The target was the NusG antitermination factor from Hyphomicrobium: MSIGGVDGAEWKPCWVVVNAQAHREFVAASNLKKQGYEIYAPVIRKTTRHARISRESLTPLFPGYLFARWTAPDMRWRPILSTVGIRSIVRNGNEPSRLDGAIVDALKAREKDGVIVRAESQREIGQIVRFARGPFDGIAAEIVELCDKDRLVVLMTLLNRPTKVTVLEDQLSAC

The starting design was a 65-residue minibinder: DEEKRREVERLHHEGRILFLEAISKEGKDSDKFVDKLIEHMGRLFAAARNGDIDQLKIVIEDLKQ

Co-folded model of the target and the binder:
């Protein structure tokens, strides 16, 4: 009896992990939705500051991945594989790798206006910070980009030149 | 090669099962839990995409704590 069969087993919906081509996650999601698949492709806001203008963009929360709801054990997977922007379906052995619906529910519960919000960041663009360790210990810098939870781009003066440097949060002093 | 790919798939699967266990213990509405979920899933998926077995094992160990 294969997984996904209907004989003697209770089936319950879950999500399939789908690998999209780099930088084509949104195209892939759109194409799959047009085919009638239920797709979850969570995004997070990336804020950058350029010439004193803040710019917002949405980037995939999990680059290279999106999720398709698996609603029936005999669901057709081959149309997904032939969709523009799709590289493969992530597998566990001979079957699609499953993602429990509770995980997707938890992610969706964190969305505000369809965008994932991280609750723990205390750093803001434009904030002046000081290094607490590493080669820049004691130097002050201005945050110009919030990349992910543990990485920032800062602007500082190195060798009398303004320089952008990607740094780790733990290199900075506490707020 | 094919043996490495299968090990990556196995570790990726193990990590997702550990997420399920953590969710059942912590309640899925906790803000701190969801932040940890996002961080660890991001690390797990990135390691799997890169075929980085060492990083997969590190993420799995972090999930067990």

The site on the target combined a hydrophobic surface, including Leu61, Phe62, Tyr65, Phe67, Ile103 and Leu107, with polar and charged residues such as Asn92, Ser97, Asp100, Arg110 and Arg118. The binder met it with helices 1 and 2. Nothing was measured experimentally; all structures and binding effects were computational predictions. Each candidate was made from, and compared with, the best design so far, called the parent sequence.

## Candidate 1: Leu20Asn and Asp35Glu

Binder Leu20, in helix 1, rested against target Asp100 and Ile103. Binder Asp35, in helix 2, formed a salt bridge with target Arg110 and a hydrogen bond to the backbone of Ala119. The predicted effect of Leu20Asn with Asp35Glu on binding was strongly favorable, and this candidate became the parent sequence.

Asn20 hydrogen-bonded to the target backbone at Arg98 and Asp100, which a leucine side chain cannot do. The longer Glu35 kept the aspartate's partners and added a salt bridge to target Arg118. Either could have helped, but their contributions were not separated.

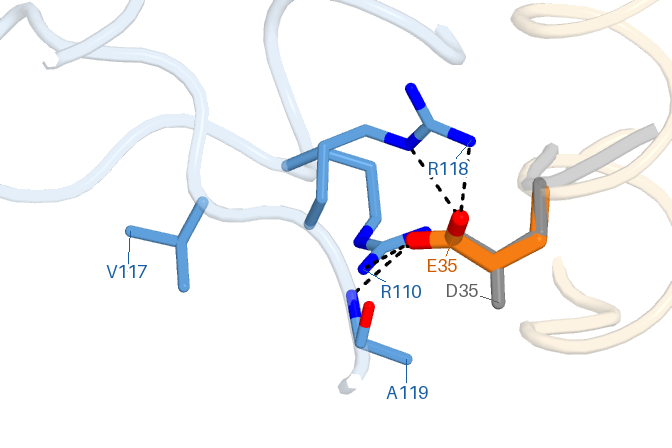
Asp35Glu beside target Arg110, Arg118 and Ala119, with the old binder laid onto the new pose, the old side chain gray, the new one orange and target residues blue. These views use one predicted model apiece and draw its polar contacts as dashes; only those that persist from model to model count as bonds in the text.

## Candidate 2: Ile17Gln

Binder Ile17, in helix 1, had no consistent contact with the target. With Ile17Gln, affinity was predicted to stay put, and the parent sequence was retained. Glutamine found no partner either, which suggested that its polar amide had nothing to offer the interface from here.

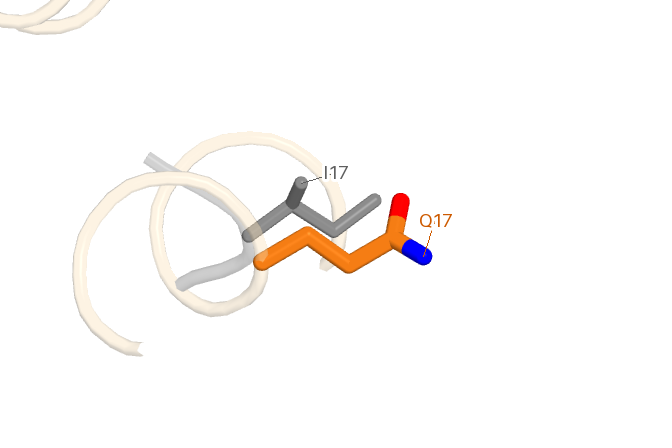
Ile17Gln, with no target residue near enough to be drawn.

## Candidate 3: Ile38Lys

Binder Ile38, in helix 2, sat against target Leu61, Leu107 and Arg118. As for Ile38Lys, the design ended up binding far worse in the prediction and was set aside.

The binder adopted a different pose, with Lys38 against target Phe62. A positive charge was probably a poor match for leucines and a neighboring arginine, and the flexible lysine also lacked isoleucine's compact shape.

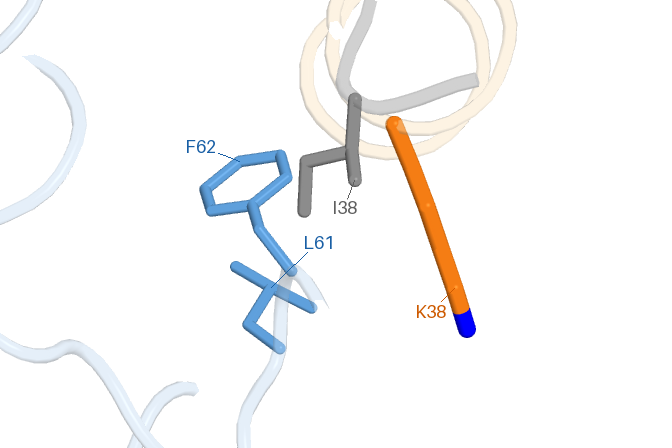
Ile38Lys near target Leu61 and Phe62, with the old binder laid onto the new pose.

## Candidate 4: Ile38Leu

This mutation exchanged the same isoleucine, next to target Leu61, Leu107 and Arg118, for its isomer. The computed effect of Ile38Leu was strongly detrimental, so Ile38 stayed.

Leucine retained only Leu107 of those partners. Elsewhere, binder Arg16 lost its packing against target Ser97, and binder Phe45 its backbone hydrogen bond to target Tyr65. Leucine branches one carbon farther from the backbone than isoleucine, so this position apparently depended on shape as well as hydrophobicity.

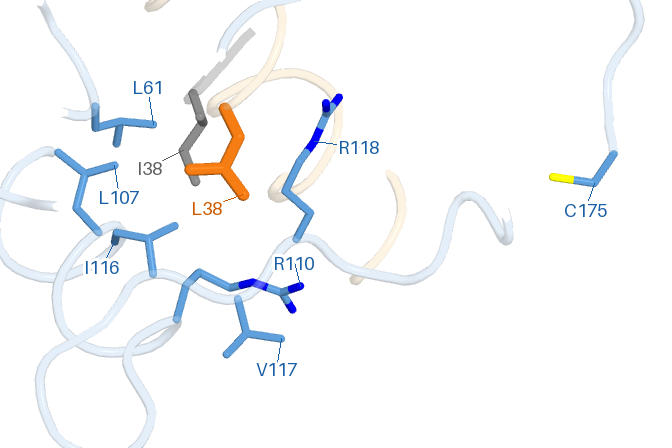
Ile38Leu among target Leu61, Leu107, Arg110 and Arg118.

## Candidate 5: Gln55Met

Binder Gln55, in helix 3, lay against target Arg130. After Gln55Met, affinity was expected to remain about the same, and the mutation was not kept. Methionine made no lasting target contact, and the backbone hydrogen bond from binder Phe45 to target Tyr65 disappeared. Neither lost interaction seemed to matter much.

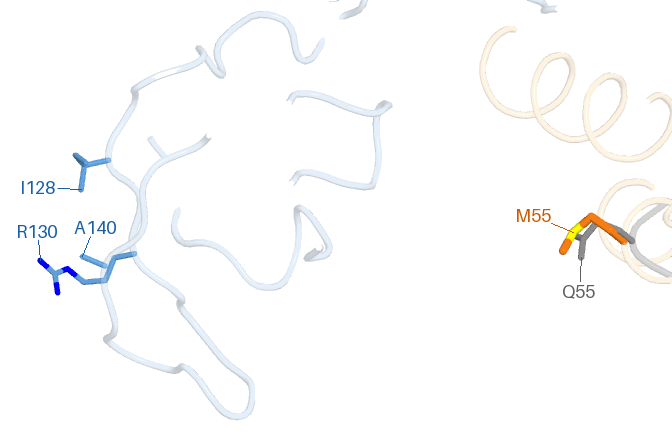
Gln55Met near target Ile128, Arg130 and Ala140.

## Candidate 6: Glu39Val

Binder Glu39, in helix 2, only grazed target Arg118 and Cys175. As for Glu39Val, the modelled binder bound about as well as before, leaving the parent sequence unchanged.

Valine just reached target Arg118, while binder Glu35 lost its packing against target Arg110. The original glutamate had probably been too loosely engaged with Arg118 for its charge to count.

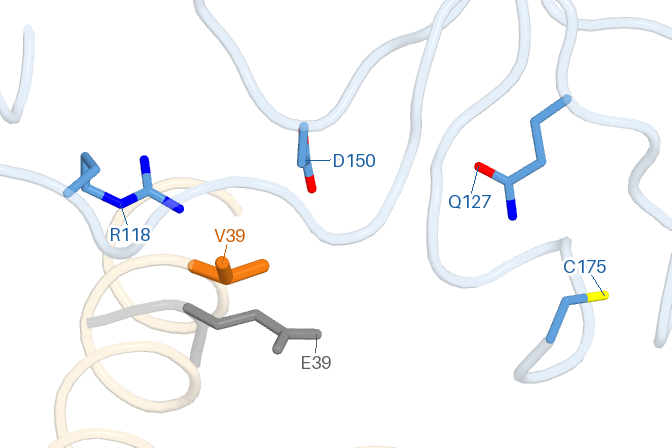
Glu39Val near target Arg118, Asp150 and Cys175.

## Candidate 7: Arg49Val

Binder Arg49, in helix 2, leaned on target Tyr65 and made a backbone hydrogen bond to it. The predicted effect of Arg49Val was neutral, and arginine was retained.

Valine still touched Tyr65. Binder Asn20 gained contact with target Leu99, while binder Phe45 lost its backbone hydrogen bond to Tyr65. A small nonpolar side chain appeared sufficient here, with no need for a positive charge.

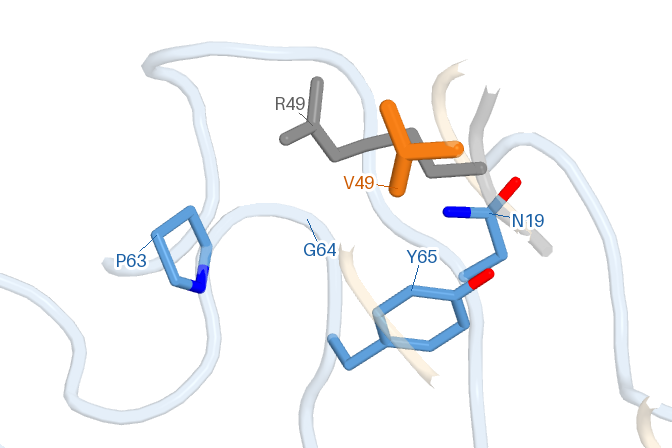
Arg49Val beside target Pro63, Gly64 and Tyr65.

## Candidate 8: Arg43Pro and Ala47Val

In binder helix 2, Arg43 brushed target Cys175 and Ala47 had no regular partner on the target. With Arg43Pro and Ala47Val together, affinity was predicted to decrease sharply, and neither was carried forward.

Neither new residue engaged the target, and the pose shifted. Binder Phe33 and Leu37 gained contacts with target Ala106 and Leu107, respectively, but binder Asn20 lost its hydrogen bonds to the target backbone. Proline lacks the amide hydrogen that a helix relies on and may have distorted helix 2, although valine also suits helices less than alanine and could have contributed.

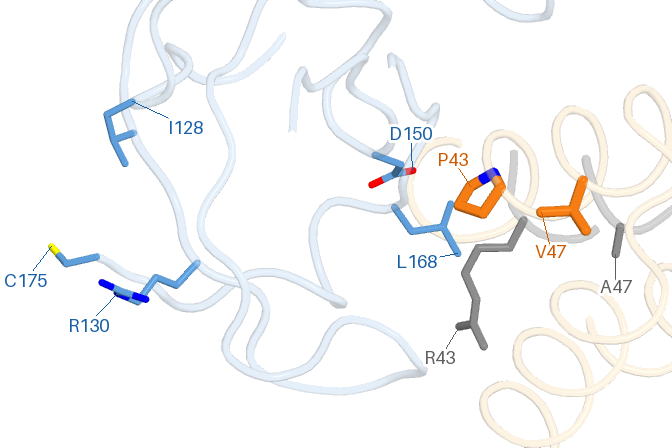
Arg43Pro and Ala47Val near target Ile128, Arg130, Asp150 and Cys175.

## Candidate 9: Glu39Ile

Binder Glu39, on the fringe of target Arg118 and Cys175, was next changed to isoleucine. As for Glu39Ile, the design ended up with much the same predicted binding and was not adopted.

Isoleucine skimmed Arg118, the pose shifted, and binder Glu35 again lost its packing against target Arg110. As with valine, there seemed to be too little contact for a hydrophobic side chain to pay off.

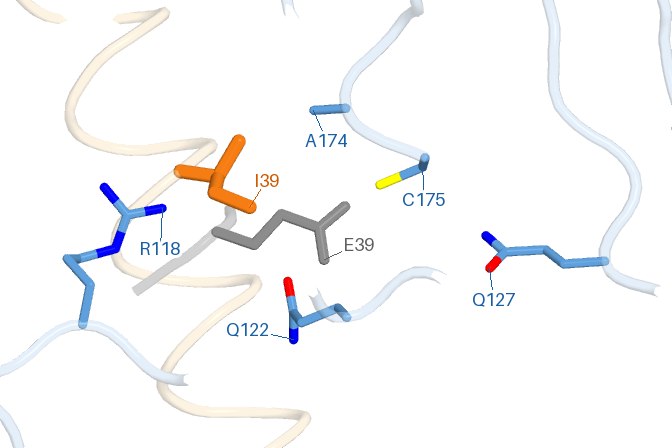
Glu39Ile near target Arg118, Gln127 and Cys175.

## Candidate 10: Lys25Arg and Lys28Ser

Binder Lys25, in helix 1, made no sustained target contact. Lys28, in the following loop, touched target Asp105 and Ala106 and formed a salt bridge with the aspartate. The computed effect of Lys25Arg with Lys28Ser was neutral, so both lysines stayed.

Arg25 remained unengaged, and Ser28 kept only the Ala106 contact. The salt bridge may have been worth little, as is common in flexible loops, though its loss was not tested alone.

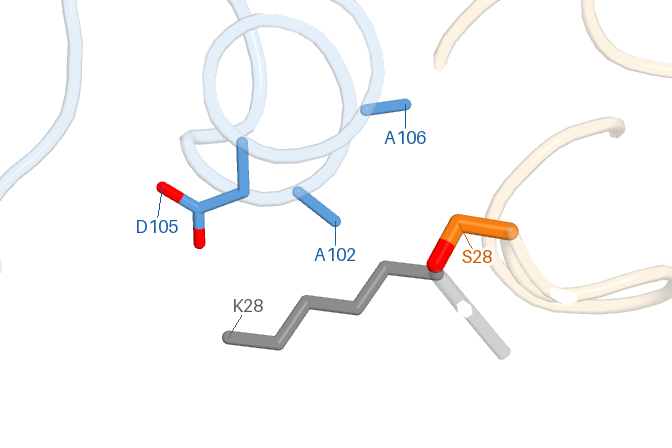
Lys28Ser beside target Ala102, Asp105 and Ala106.

## Candidate 11: Ser24Arg

Binder Ser24, in helix 1, scarcely reached target Asp100. With Ser24Arg, affinity was predicted to increase, and the mutation joined the parent sequence.

Arg24 formed a salt bridge with Asp100. Binder Asn20 also gained contact with target Leu99, while binder Phe45 lost its backbone hydrogen bond to target Tyr65. Arginine probably helped by carrying a complementary charge across a gap that serine could hardly span.

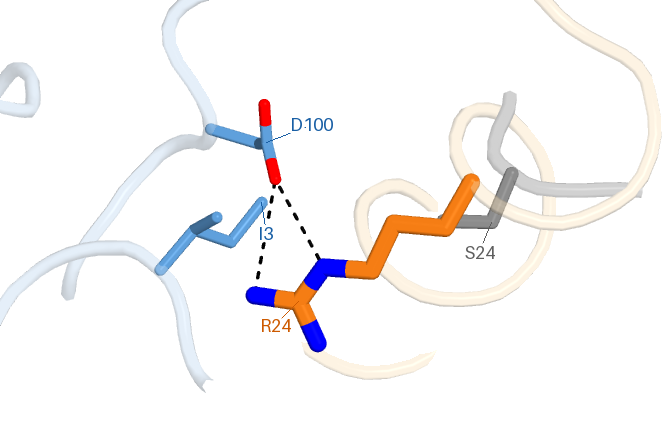
Ser24Arg near target Ile3 and Asp100.

## Candidate 12: Glu35Lys and Arg49Phe

In helix 2, binder Glu35 formed salt bridges with target Arg110 and Arg118 and hydrogen-bonded to the backbone of Ala119. Binder Arg49 had packing contacts and hydrogen bonds with target Pro63 and Tyr65. As for Glu35Lys with Arg49Phe, predicted binding ended up far worse, and the pair was discarded.

The binder could not be placed reliably on the target, so no new contacts could be read. Repulsion between Lys35 and the target arginines was a plausible cause, but a role for Phe49 could not be excluded.

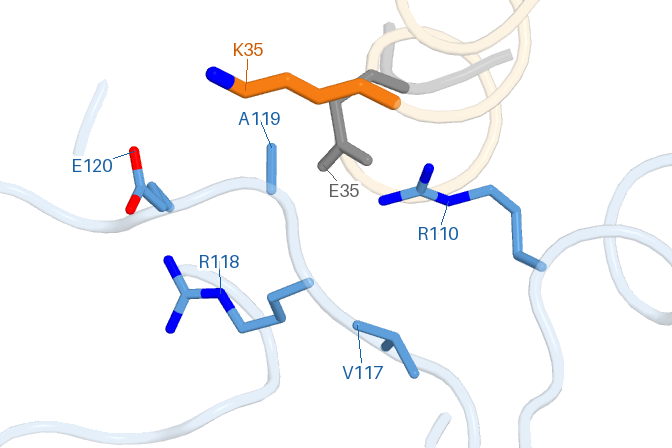
Glu35Lys with target Arg110, Arg118 and Ala119.

## Candidate 13: Met41Val

Binder Met41, in helix 2, nestled against target Phe62 and Ile103. The predicted effect of Met41Val was severely detrimental, and methionine stayed.

Valine kept Phe62 but no longer reached Ile103, and binder His13 lost its packing against target Ser97. Methionine's long, flexible side chain likely spanned a hydrophobic space that the shorter valine left partly empty.

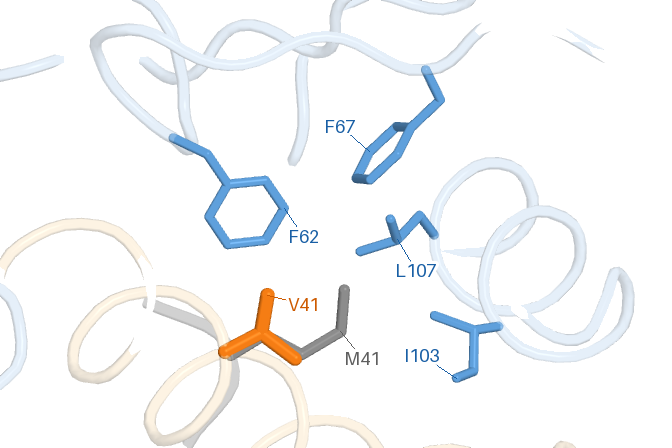
Met41Val among target Phe62, Phe67, Ile103 and Leu107.

## Candidate 14: Arg16Leu

Binder Arg16, in helix 1, lay along target Val17, Ser97 and Leu99 and hydrogen-bonded to Ser97. With Arg16Leu, affinity was expected to rise, and this candidate became the parent sequence.

Leucine gave up that hydrogen bond and settled against target Val17 and Val90. A nonpolar side chain probably suited these valines better than a charged one. The gain came even though binder Arg49 lost its backbone hydrogen bond to target Tyr65 and binder Glu39 now lay near the like charge of target Asp150.

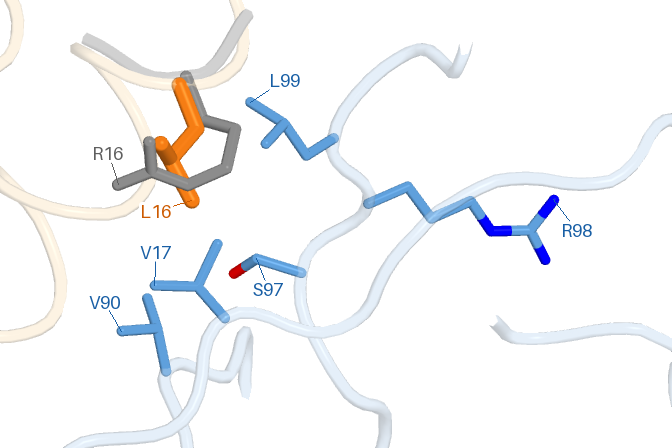
Arg16Leu beside target Val17, Val90, Ser97 and Leu99.

## Candidate 15: Asp31Pro

Binder Asp31, early in helix 2, made only glancing contact with target Arg110 in the parent sequence. As for Asp31Pro, the modelled binder held on about as well as before, and the mutation was not kept.

Proline was similarly marginal to Arg110, and binder Glu39 no longer sat close to target Asp150. Proline was probably tolerated because the first turn of a helix does not need its amide hydrogens for helical bonding.

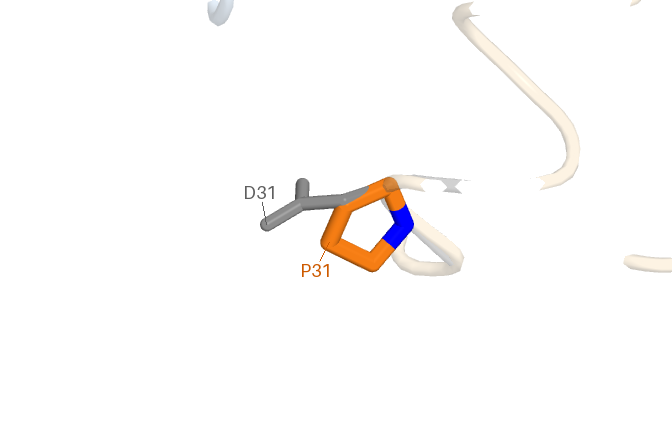
Asp31Pro, with the old binder laid onto the new pose and no target residue near enough to be drawn.

## Candidate 16: His12Asn

Binder His12, in helix 1, touched target Tyr65 and Val90. The computed effect of His12Asn was neutral, and histidine remained. Asparagine kept only Val90, and the close approach of binder Glu39 to target Asp150 disappeared. The histidine's contact with Tyr65 appeared dispensable.

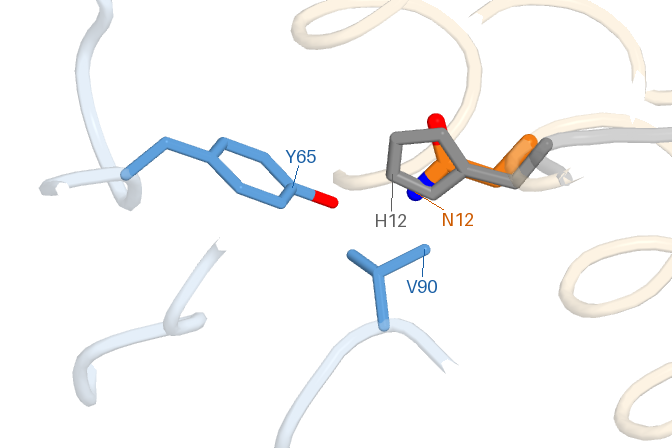
His12Asn beside target Tyr65 and Val90.

## Candidate 17: Ile38Tyr

Binder Ile38 now contacted target Leu61, Phe62, Leu107 and Arg118. With Ile38Tyr, affinity was predicted to decrease, and the parent sequence stood.

Tyrosine lay against target Ile103, Ala106, Leu107 and Arg110 and hydrogen-bonded to the backbones of Ile103 and Leu107. Binder Asn20 and Arg24 also picked up target Ile3. However, position 38 lost Leu61, Phe62 and Arg118, and binder Leu37 lost target Ile103. Like lysine and leucine, tyrosine apparently could not reproduce isoleucine's fit, and its new contacts did not make up the difference.

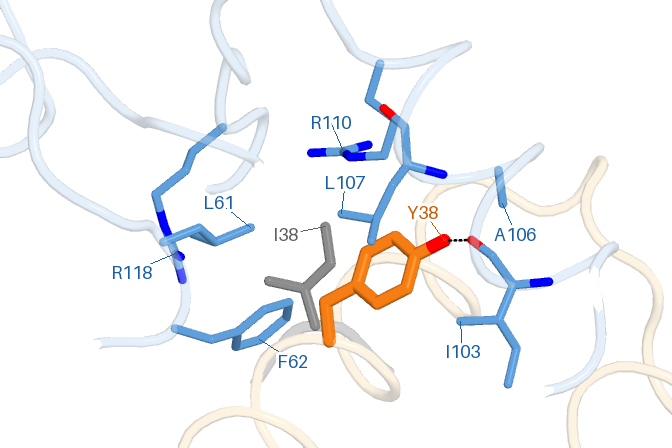
Ile38Tyr among target Leu61, Phe62, Ile103, Leu107 and Arg110.

## The resulting design

The best design overall was candidate 14, which carried Arg16Leu, Leu20Asn, Ser24Arg and Asp35Glu: DEEKRREVERLHHEGLILFNEAIRKEGKDSDKFVEKLIEHMGRLFAAARNGDIDQLKIVIEDLKQ

It was predicted to bind far better than the starting design, and its interface was modelled with confidence.

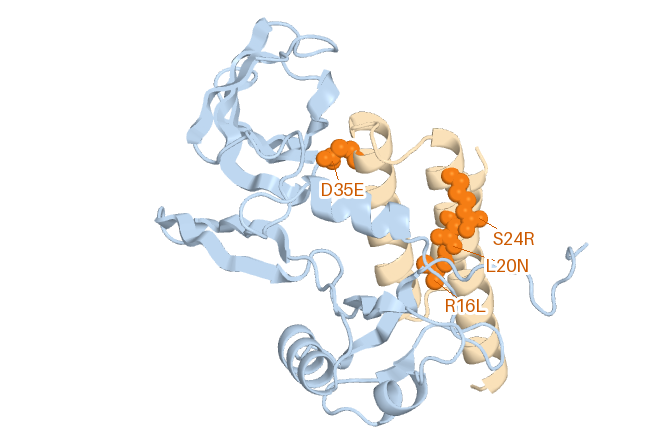
The final complex, with the target pale blue, the binder pale orange and the side chains that differ from the start shown as orange spheres.

The predictions favored a closely fitted hydrophobic center on binder helix 2, with isoleucine at 38 against target Leu61, Phe62 and Leu107, and methionine at 41 reaching target Phe62 and Ile103. Binder Phe45 extended this surface to target Tyr65 and Phe67, although it was never varied. On helix 1, leucine was preferred to arginine at 16, facing target Val17 and Val90.

Around that center, they favored complementary polar groups: arginine at binder position 24 for target Asp100 and, as a pair, asparagine at 20 for the target backbone and glutamate at 35 for target Arg110 and Arg118. Binder positions 12, 17, 25, 28, 31, 39, 49 and 55 tolerated the mutations in the neutral candidates without benefit. The predictions argued against reshaping position 38 or shortening 41 and, on the less direct evidence of paired mutations, against a positive charge at 35 or a proline in the middle of helix 2.